# Nanobody replacements against structural protein P5

Target, structural protein P5 (the sequence may be one domain of it): MIPRGIRNNNPGNIRHGEKWQGLAKDQKDESFCTFETPEYGIRALCKIIKTYRNKYGLKTVKEIIDRFAPPVENDTKAYINHVANALDIEPTTEFDLNQDNLLILIKSIIKHENGIQPYSNETIIKGINMS

Starting nanobody, numbered sequentially like the target: EVQLLESGGGLVQPGGSLRLSCAASGRSVSGYNLAWFRQAPGKERELVSEIRDDGSTYYADSVKGRFTISRDNSKNTLYLQMNSLKPEDTAVYYCNAGKISDLDDYDYWGQGTLVTVSS

Folding the sequences together gives this model.
Amino acid sequence: MIPRGIRNNNPGNIRHGEKWQGLAKDQKDESFCTFETPEYGIRALCKIIKTYRNKYGLKTVKEIIDRFAPPVENDTKAYINHVANALDIEPTTEFDLNQDNLLILIKSIIKHENGIQPYSNETIIKGINMS
Amino acid sequence: EVQLLESGGGLVQPGGSLRLSCAASGRSVSGYNLAWFRQAPGKERELVSEIRDDGSTYYADSVKGRFTISRDNSKNTLYLQMNSLKPEDTAVYYCNAGKISDLDDYDYWGQGTLVTVSS
Repeated sequence: MIPRGIRNNNPGNIRHGEKWQGLAKDQKDESFCTFETPEYGIRALCKIIKTYRNKYGLKTVKEIIDRFAPPVENDTKAYINHVANALDIEPTTEFDLNQDNLLILIKSIIKHENGIQPYSNETIIKGINMS
Repeated sequence: EVQLLESGGGLVQPGGSLRLSCAASGRSVSGYNLAWFRQAPGKERELVSEIRDDGSTYYADSVKGRFTISRDNSKNTLYLQMNSLKPEDTAVYYCNAGKISDLDDYDYWGQGTLVTVSS
């Protein structure tokens, strides 16, 4: 069975409410956006993360995930640890949003949100570069 | 055309309390994420707290348990209750109304209110 975020081309499970490039004309999911391609869904996720850094000054895994997936506290702690482990840093360590770190960060978010990470690095990098 | 005006800043002793208000005019803040930022001299502006339209909140670790954000959409007003103030909280505090979006990049800022925590 294909996870909801993968079916929606929205692997970050971005909710309705805001305007995004590449939204599909048919919105199939009541709660979450449907994008035309996974690259557009990844692009939107990457833009959110860059806005967290550039406007909100959120520079650590803990800060980013606390804002992205606000608490049910136990779930958010596990999420933070999963992402921090993937980056091989502590949750409170500041890190740069270079391409290598964004690739790892986005892959770990996708894995956590969907249970699987099915996209090639090329697909994810394309989404990053589109952002 | 949202105009934001902060009030409630001032001089307070360590351990004291202040309540900041941010009055919005021009249009309703319904649908916007509302936030408090602060900037100390020589430092980058940092997010203190955010309250979204659905009522969910975010707090910086440095203020958790001491500060409480709230909004009253009927009064078009954002609040920040600041308790147990420390010298490290000294800064100009800015109100922000904004959205994270591709095609609608609205981002409105107030002029700031100074909070000084000092003996």

All structures and binding outcomes here were computed from models, and none has been tested in the laboratory.

## 1. CDR2 position 56 and CDR3 position 99

This round paired histidine in place of Ser56 with arginine in place of Lys99. The double variant was a better predicted binder than the starting design and became the baseline. Ser56 had made no steady contact with the target, whereas His56 packed against the target's Pro70. At the tip of CDR3, Lys99 had only packed on the target's Glu18. Arg99 kept that packing and added a salt bridge to Glu18 and a side-chain hydrogen bond to the backbone of Gly17. The extra charge pairing probably helped, but the two replacements were not separated. The binder's Arg52 also lost a hydrogen bond to the backbone of target Arg67 and its packing on Pro70.

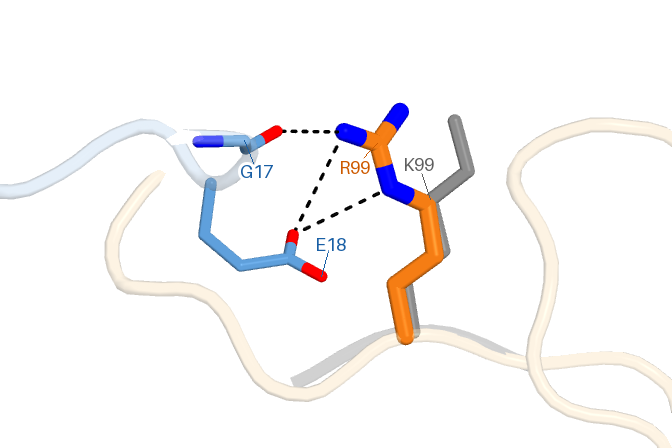
Close-up of arginine (orange) in place of Lys99 (gray), with target residues Gly17 and Glu18 in blue. These views use one predicted model apiece and draw its polar contacts as dashes; the text counts only contacts that most of the models share.

## 2. CDR1 position 33, CDR2 positions 56 and 58

Three replacements came together: serine in place of Asn33, aspartate in place of His56 and phenylalanine in place of Tyr58. Predicted affinity was far lower than the baseline's, so the baseline stayed. Asn33 had made only slight contact with the target, and Ser33 did no more. Asp56 lost the packing on Pro70. Phe58 still packed on the target's Asp66 and Arg67 but no longer on its Leu58, and the binder's Glu50 stopped packing on Arg67. A likely factor was that small, charged aspartate offered Pro70 less surface than histidine did, though the size of the drop can't be pinned on any one replacement.

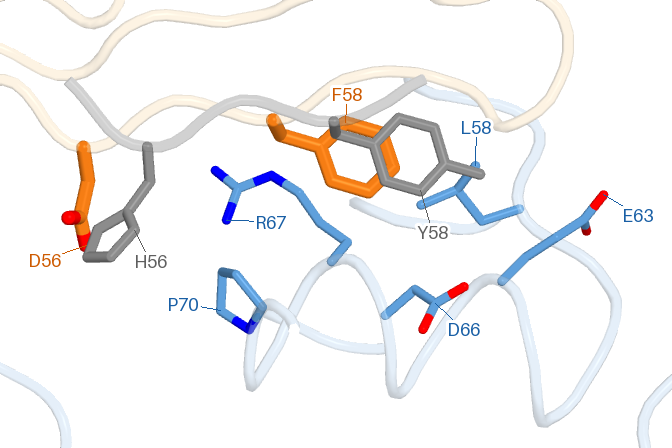
Close-up of phenylalanine in place of Tyr58 and aspartate in place of His56, with target residues Leu58, Glu63, Asp66, Arg67 and Pro70.

## 3. CDR2 positions 52 and 58

Here tyrosine in place of Arg52 was combined with glutamine in place of Tyr58. The pair was predicted to impair binding severely, and the baseline was kept. Arg52 had packed on the target's Arg67 despite the like charge. Tyr52 still packed there and gained a hydrogen bond to it. Tyr58 had packed on Leu58, Asp66 and Arg67 of the target; Gln58 kept only a side-chain hydrogen bond to the backbone of Asp66. The binder's Glu50 also lost its hydrogen bond to the target's Tyr56. Losing the broad aromatic ring at position 58 is a plausible cause, though the round did not isolate it.

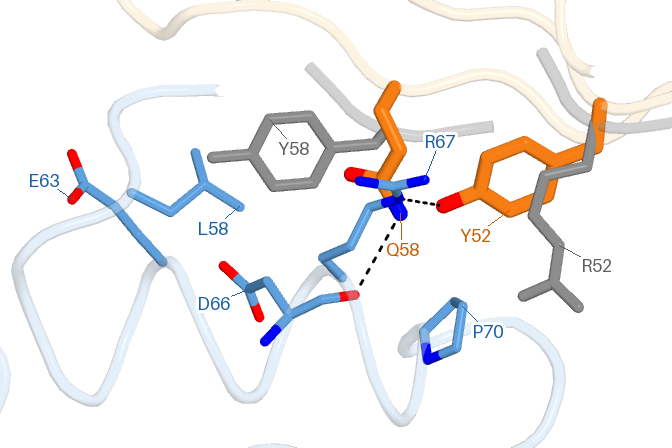
Close-up of glutamine in place of Tyr58 and tyrosine in place of Arg52, with target residues Leu58, Glu63, Asp66, Arg67 and Pro70.

## 4. CDR3 position 99

The single replacement was glycine in place of Arg99. It was expected to be a much weaker binder, and the baseline did not change. Arg99 had held the target's Glu18 by a salt bridge and packing, and had bonded to the backbone of Gly17. Gly99 offered only a hydrogen bond from its own backbone to the target's Lys55. Nearby, the binder's Asn33 picked up a hydrogen bond to Glu18, while Glu50 lost its packing on Arg67 and His56 its packing on Pro70. Glycine has no side chain to pair with an acidic residue, which probably accounts for much of the loss.

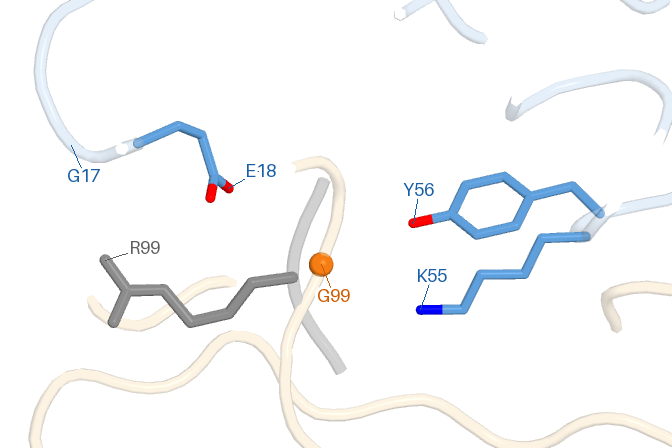
Close-up of glycine in place of Arg99, with target residues Gly17, Glu18, Lys55 and Tyr56.

## 5. CDR3 positions 101 and 102

Asparagine in place of Ser101 was tested alongside phenylalanine in place of Asp102. This variant scored far below the baseline, which was retained. Ser101 had packed on the target's Glu18 and bonded to the backbone of Lys19. Asp102 had been busier, with salt bridges to the target's Arg43 and Lys47, hydrogen bonds to the backbones of Lys19 and Gln21, and packing on Trp20 and Gln21. The model did not place the variant reliably, so its new contacts can't be read. Still, phenylalanine carries no charge to answer Arg43 and Lys47, a likely part of the problem.

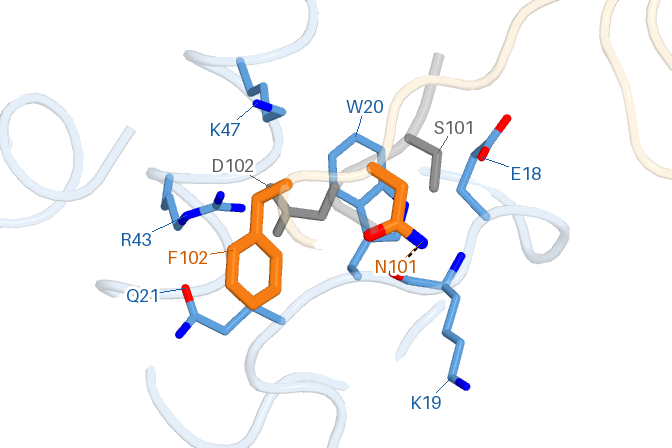
Close-up of phenylalanine in place of Asp102 and asparagine in place of Ser101, with target residues Glu18, Lys19, Trp20, Gln21, Arg43 and Lys47.

## 6. CDR3 position 96

This round made one replacement, glycine in place of Asn96. Predicted affinity fell a long way, and the baseline stood. Asn96 had made a hydrogen bond to the target's Lys55. No trustworthy pose was obtained for the glycine variant, but without a side chain it could not have kept a side-chain contact there, which may explain part of the drop.

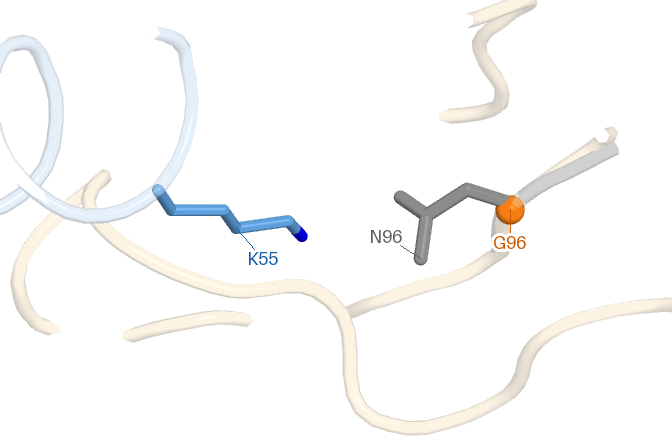
Close-up of glycine in place of Asn96, with the variant laid onto the earlier design's pose and target residue Lys55 shown.

## 7. CDR2 position 52 and CDR3 position 96

Glutamate in place of Arg52 was joined by glutamine in place of Asn96. Together they made a far poorer predicted binder, leaving the baseline in place. Arg52 had packed on the target's Arg67; Glu52, though opposite in charge to Arg67, scarcely met it. Gln96 lost the hydrogen bond to Lys55 and only grazed the target's Tyr56. Packing by the binder's Glu50 on Tyr56 and by His56 on Pro70 disappeared too. The lost contacts fit the result, but don't show which replacement mattered more.

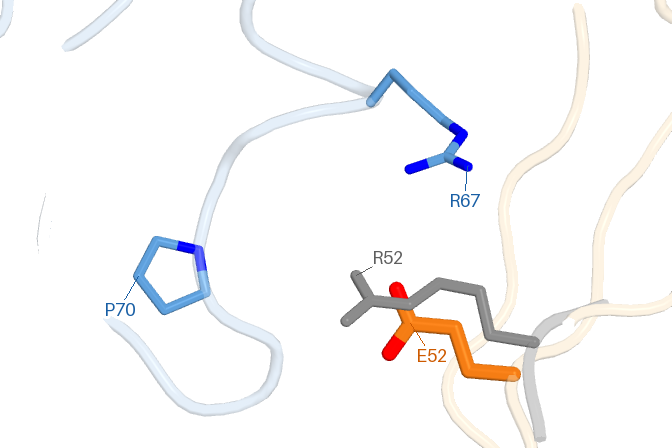
Close-up of glutamate in place of Arg52, with target residues Arg67 and Pro70.

## 8. CDR1 position 33 and CDR2 position 52

Serine in place of Asn33 was combined with tyrosine in place of Arg52. The variant was predicted to bind far more weakly, and the baseline carried on. Asn33 had only brushed the target's Tyr56 and Arg67, and Ser33 only brushed Arg67. Tyr52 kept its packing on Arg67 and gained hydrogen bonds to both its side chain and its backbone. On paper that looks like a fair exchange, so the contacts don't explain the large loss.

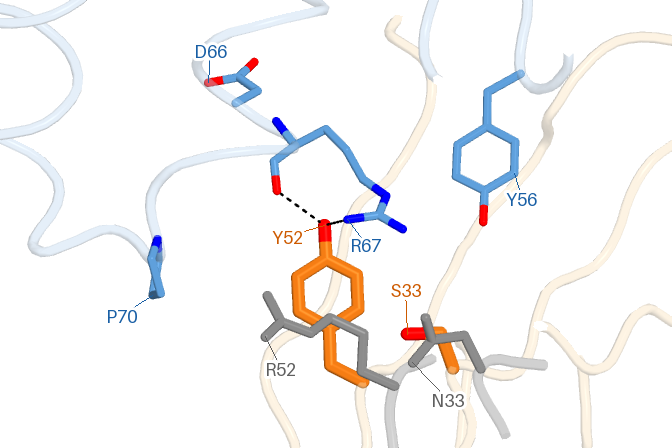
Close-up of tyrosine in place of Arg52 and serine in place of Asn33, with target residues Tyr56, Asp66, Arg67 and Pro70.

## 9. CDR3 position 106

The replacement was aspartate in place of Tyr106, late in CDR3. It was predicted to improve binding and became the new baseline. Neither Tyr106 nor Asp106 made a steady contact with the target, so the contacts give no reason for the gain. An effect within the binder itself is possible, but nothing here shows one.

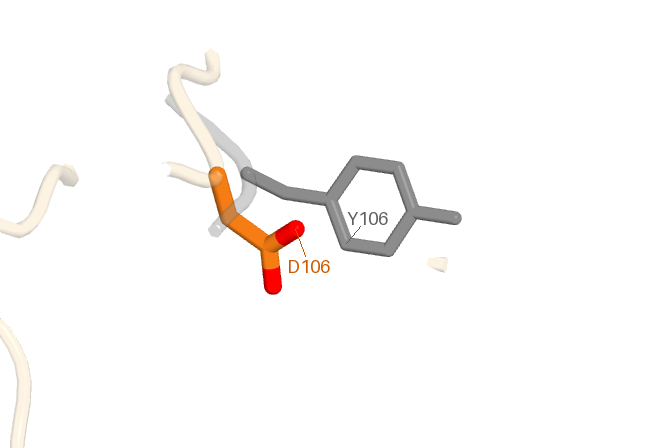
Close-up of aspartate in place of Tyr106, with no target residue close enough to be drawn.

## 10. CDR3 position 96

Histidine in place of Asn96 was made alone. Predicted affinity was about the same, and the baseline was left unchanged. The hydrogen bond from Asn96 to the target's Lys55 gave way to packing of His96 on the target's Tyr56. Other contacts shifted as well: the backbone of Arg99 bonded to Lys55 and Ile100 packed on Tyr56, while Glu50 lost its contacts with Tyr56 and Asp107 its salt bridge to Lys55. These gains and losses may roughly have cancelled.

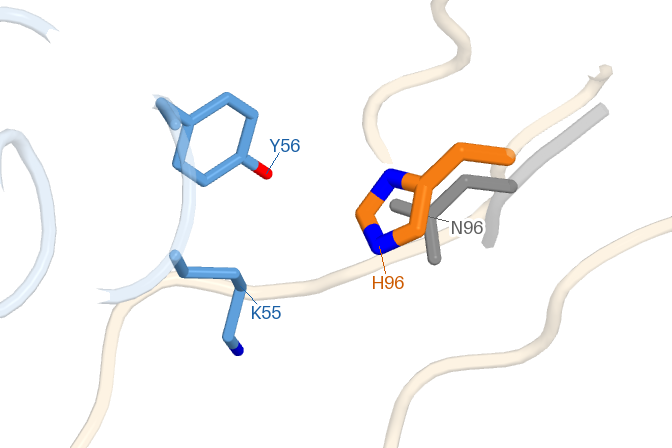
Close-up of histidine in place of Asn96, with target residues Lys55 and Tyr56.

## 11. CDR2 position 50 and CDR3 position 98

Methionine in place of Glu50 came with aspartate in place of Gly98. The result scored far below the baseline, which was kept. Glu50 had formed a salt bridge with the target's Arg67, a hydrogen bond to Tyr56 and packing on both; Gly98 had only skimmed Lys55. The modelled pose was too uncertain to show what replaced these contacts. Uncharged methionine cannot pair with Arg67, which may have contributed.

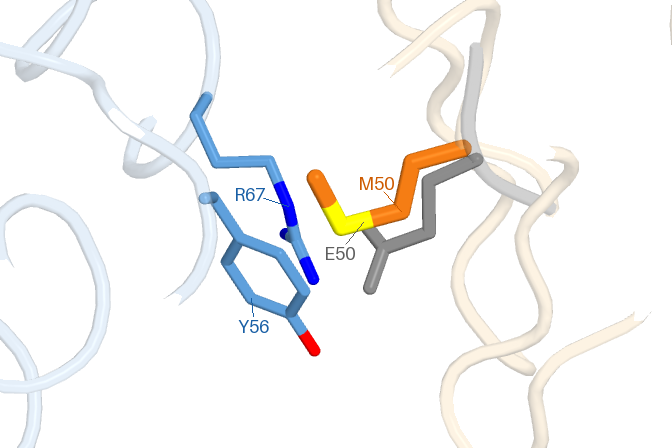
Close-up of methionine in place of Glu50, with target residues Tyr56 and Arg67.

## 12. CDR2 position 56 and CDR3 position 98

Two replacements were tested together, tryptophan in place of His56 and glutamine in place of Gly98. Binding was predicted to be much weaker, and the baseline remained. His56 had packed on the target's Pro70, and Gly98 had made slight contact with Lys55. Again the model gave no dependable pose. Tryptophan's bulk may have been hard to fit, but the contacts cannot confirm that or separate it from the change at position 98.

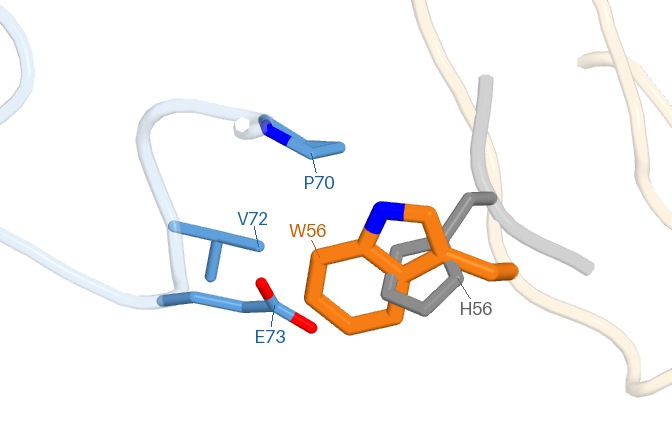
Close-up of tryptophan in place of His56, with target residues Pro70, Val72 and Glu73.

## 13. CDR2 position 50 and CDR3 position 103

Tyrosine in place of Glu50 was paired with glutamine in place of Leu103. No clear change in predicted affinity followed, so the baseline held. Tyr50 gave up the salt bridge to the target's Arg67 and the contacts with Tyr56, but still packed on Arg67. Gln103 packed on the target's Lys19 just as Leu103 had. His56 gained hydrogen bonds to Asp66, and Arg52 packed on Pro70 instead of Arg67. These new contacts possibly made up for the lost charge pair.

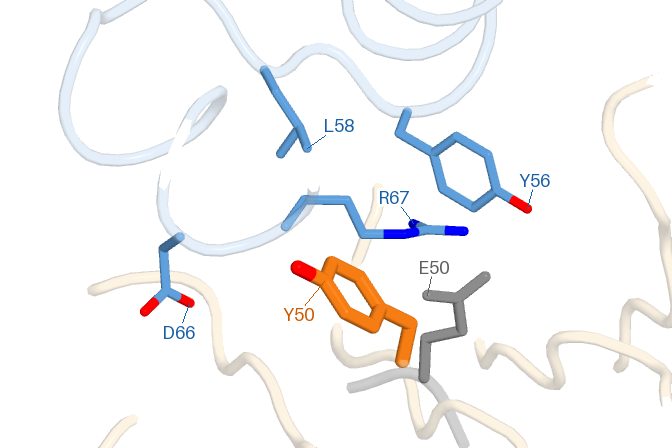
Close-up of tyrosine in place of Glu50, with target residues Tyr56, Leu58, Asp66 and Arg67.

## 14. CDR2 position 58, CDR3 positions 100 and 101

This triple variant had leucine in place of Tyr58, serine in place of Ile100 and leucine in place of Ser101. It was a far poorer predicted binder, and the baseline stayed. Leu58 barely reached the target's Arg67, where Tyr58 had also packed on Leu58 and Asp66. Ile100 had packed on the target's Ile48, Thr51 and Tyr52; Ser100 touched only Glu18 and Lys19, lightly. Leu101 took over part of that surface, packing on Ile48 and Thr51 as well as Glu18 and Trp20. Small, polar serine probably suited the greasy surface under Ile100 poorly, although all three changes are entangled.

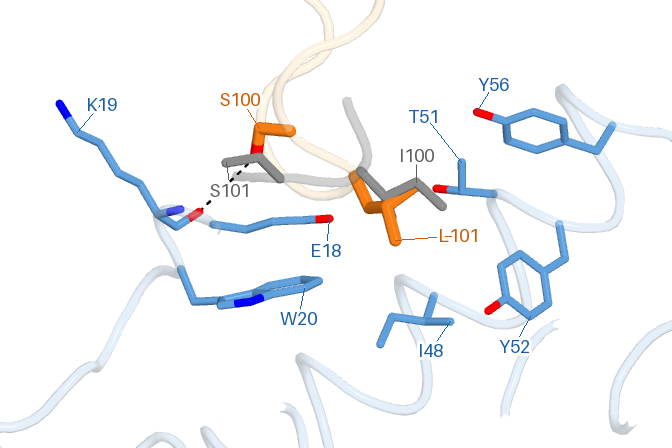
Close-up of leucine in place of Ser101 and serine in place of Ile100, with target residues Glu18, Lys19, Trp20, Ile48, Thr51, Tyr52 and Tyr56.

## 15. CDR3 positions 96, 98 and 101

Histidine in place of Asn96, leucine in place of Gly98 and glycine in place of Ser101 went in together. The variant was expected to be a stronger binder and became the baseline. His96 packed on the target's Tyr56, and Leu98 packed on Lys55 and Tyr56, where Gly98 had hardly touched. Gly101 lost Ser101's contacts with Glu18 and Lys19 but made a hydrogen bond from its backbone to Lys47. Histidine alone had made little difference in round 10, so the gain probably came from the other two replacements or from the combination. Leucine's added nonpolar surface is one likely source.

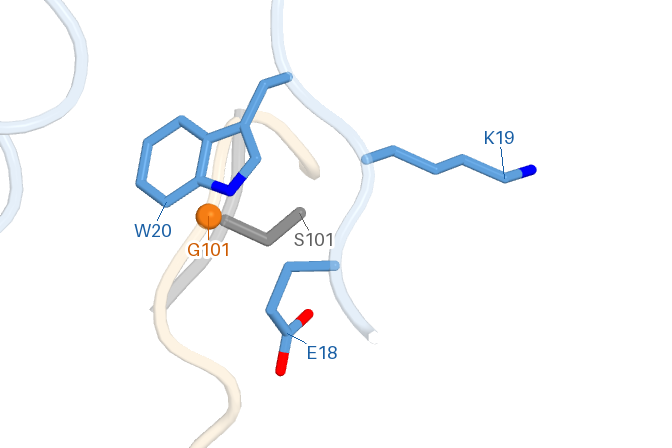
Close-up of glycine in place of Ser101, with target residues Glu18, Lys19 and Trp20.

## 16. CDR3 position 98

The last round put isoleucine in place of Leu98. Predicted affinity was lower, and the baseline was not replaced. Ile98 packed on the same target residues as Leu98, Lys55 and Tyr56. Around it, Ile100 gained packing on Tyr56 but lost it on Tyr52, and Tyr58 lost its packing on the target's Leu58. The two side chains are equal in size and differ in shape, so shape may matter here, but the contacts offer only a partial explanation.

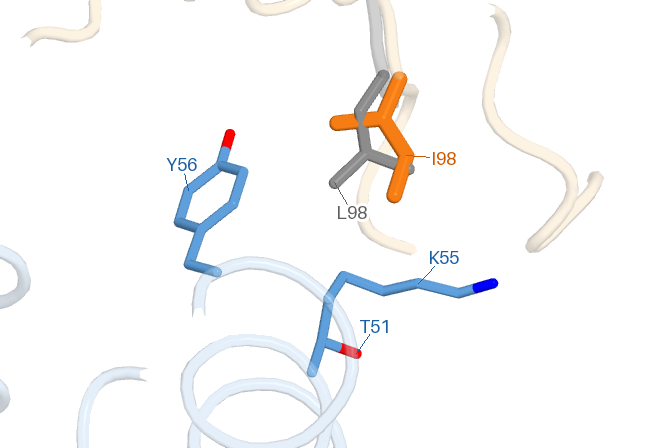
Close-up of isoleucine in place of Leu98, with target residues Thr51, Lys55 and Tyr56.

## Final design

The baseline from round 15 was the best design overall, and its predicted affinity was far higher than the starting design's. It carried His56, His96, Leu98, Arg99, Gly101 and Asp106.

Final sequence: EVQLLESGGGLVQPGGSLRLSCAASGRSVSGYNLAWFRQAPGKERELVSEIRDDGHTYYADSVKGRFTISRDNSKNTLYLQMNSLKPEDTAVYYCHALRIGDLDDDDYWGQGTLVTVSS

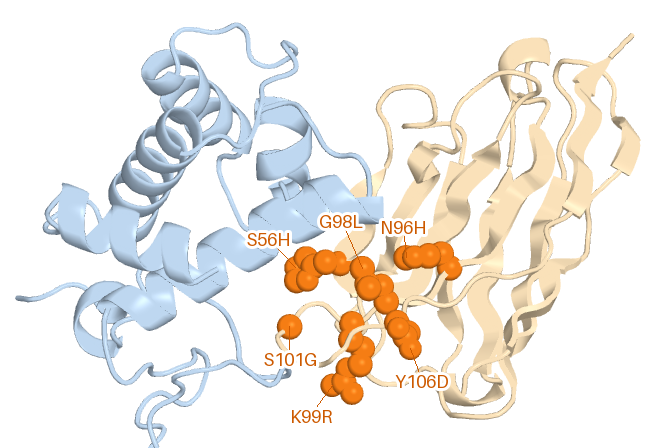
The whole final complex, with the target in pale blue, the binder in pale orange and the side chains that differ from the start as orange spheres.

## What this target wants from a binder

The predictions favor a binder that matches the charges on this surface and covers the nonpolar and aromatic patches between them. In CDR3, position 99 calls for a positive side chain facing the target's Glu18: arginine came in with a gain, and glycine alone lost heavily. Asp102 answers Arg43 and Lys47, and its one replacement, made together with a change at 101, did badly. Ile100 covers Ile48, Thr51 and Tyr52, and the evidence against a small polar residue there comes only from a triple variant.

Position 98 favors leucine against Lys55 and Tyr56. Isoleucine was worse in a direct comparison, while aspartate and glutamine failed only in company. Position 96 accepts asparagine or histidine but not glycine. Position 101 tolerates glycine, at least beside His96 and Leu98, whereas asparagine and leucine appeared only in failing combinations.

In CDR2, the safest course is to keep Tyr58, since phenylalanine, glutamine and leucine all appeared in much weaker variants, though never alone. The same caution applies to Arg52: tyrosine and glutamate both fared badly in combinations, even though arginine sits near the like-charged Arg67. Histidine at 56 is favored over aspartate or tryptophan, again without isolated tests. Glu50 pairs with Arg67, yet tyrosine was tolerated there alongside Gln103, so the charge is useful rather than clearly essential. Finally, Asp106 helped without touching the target, a reminder that contacts alone do not account for every predicted gain.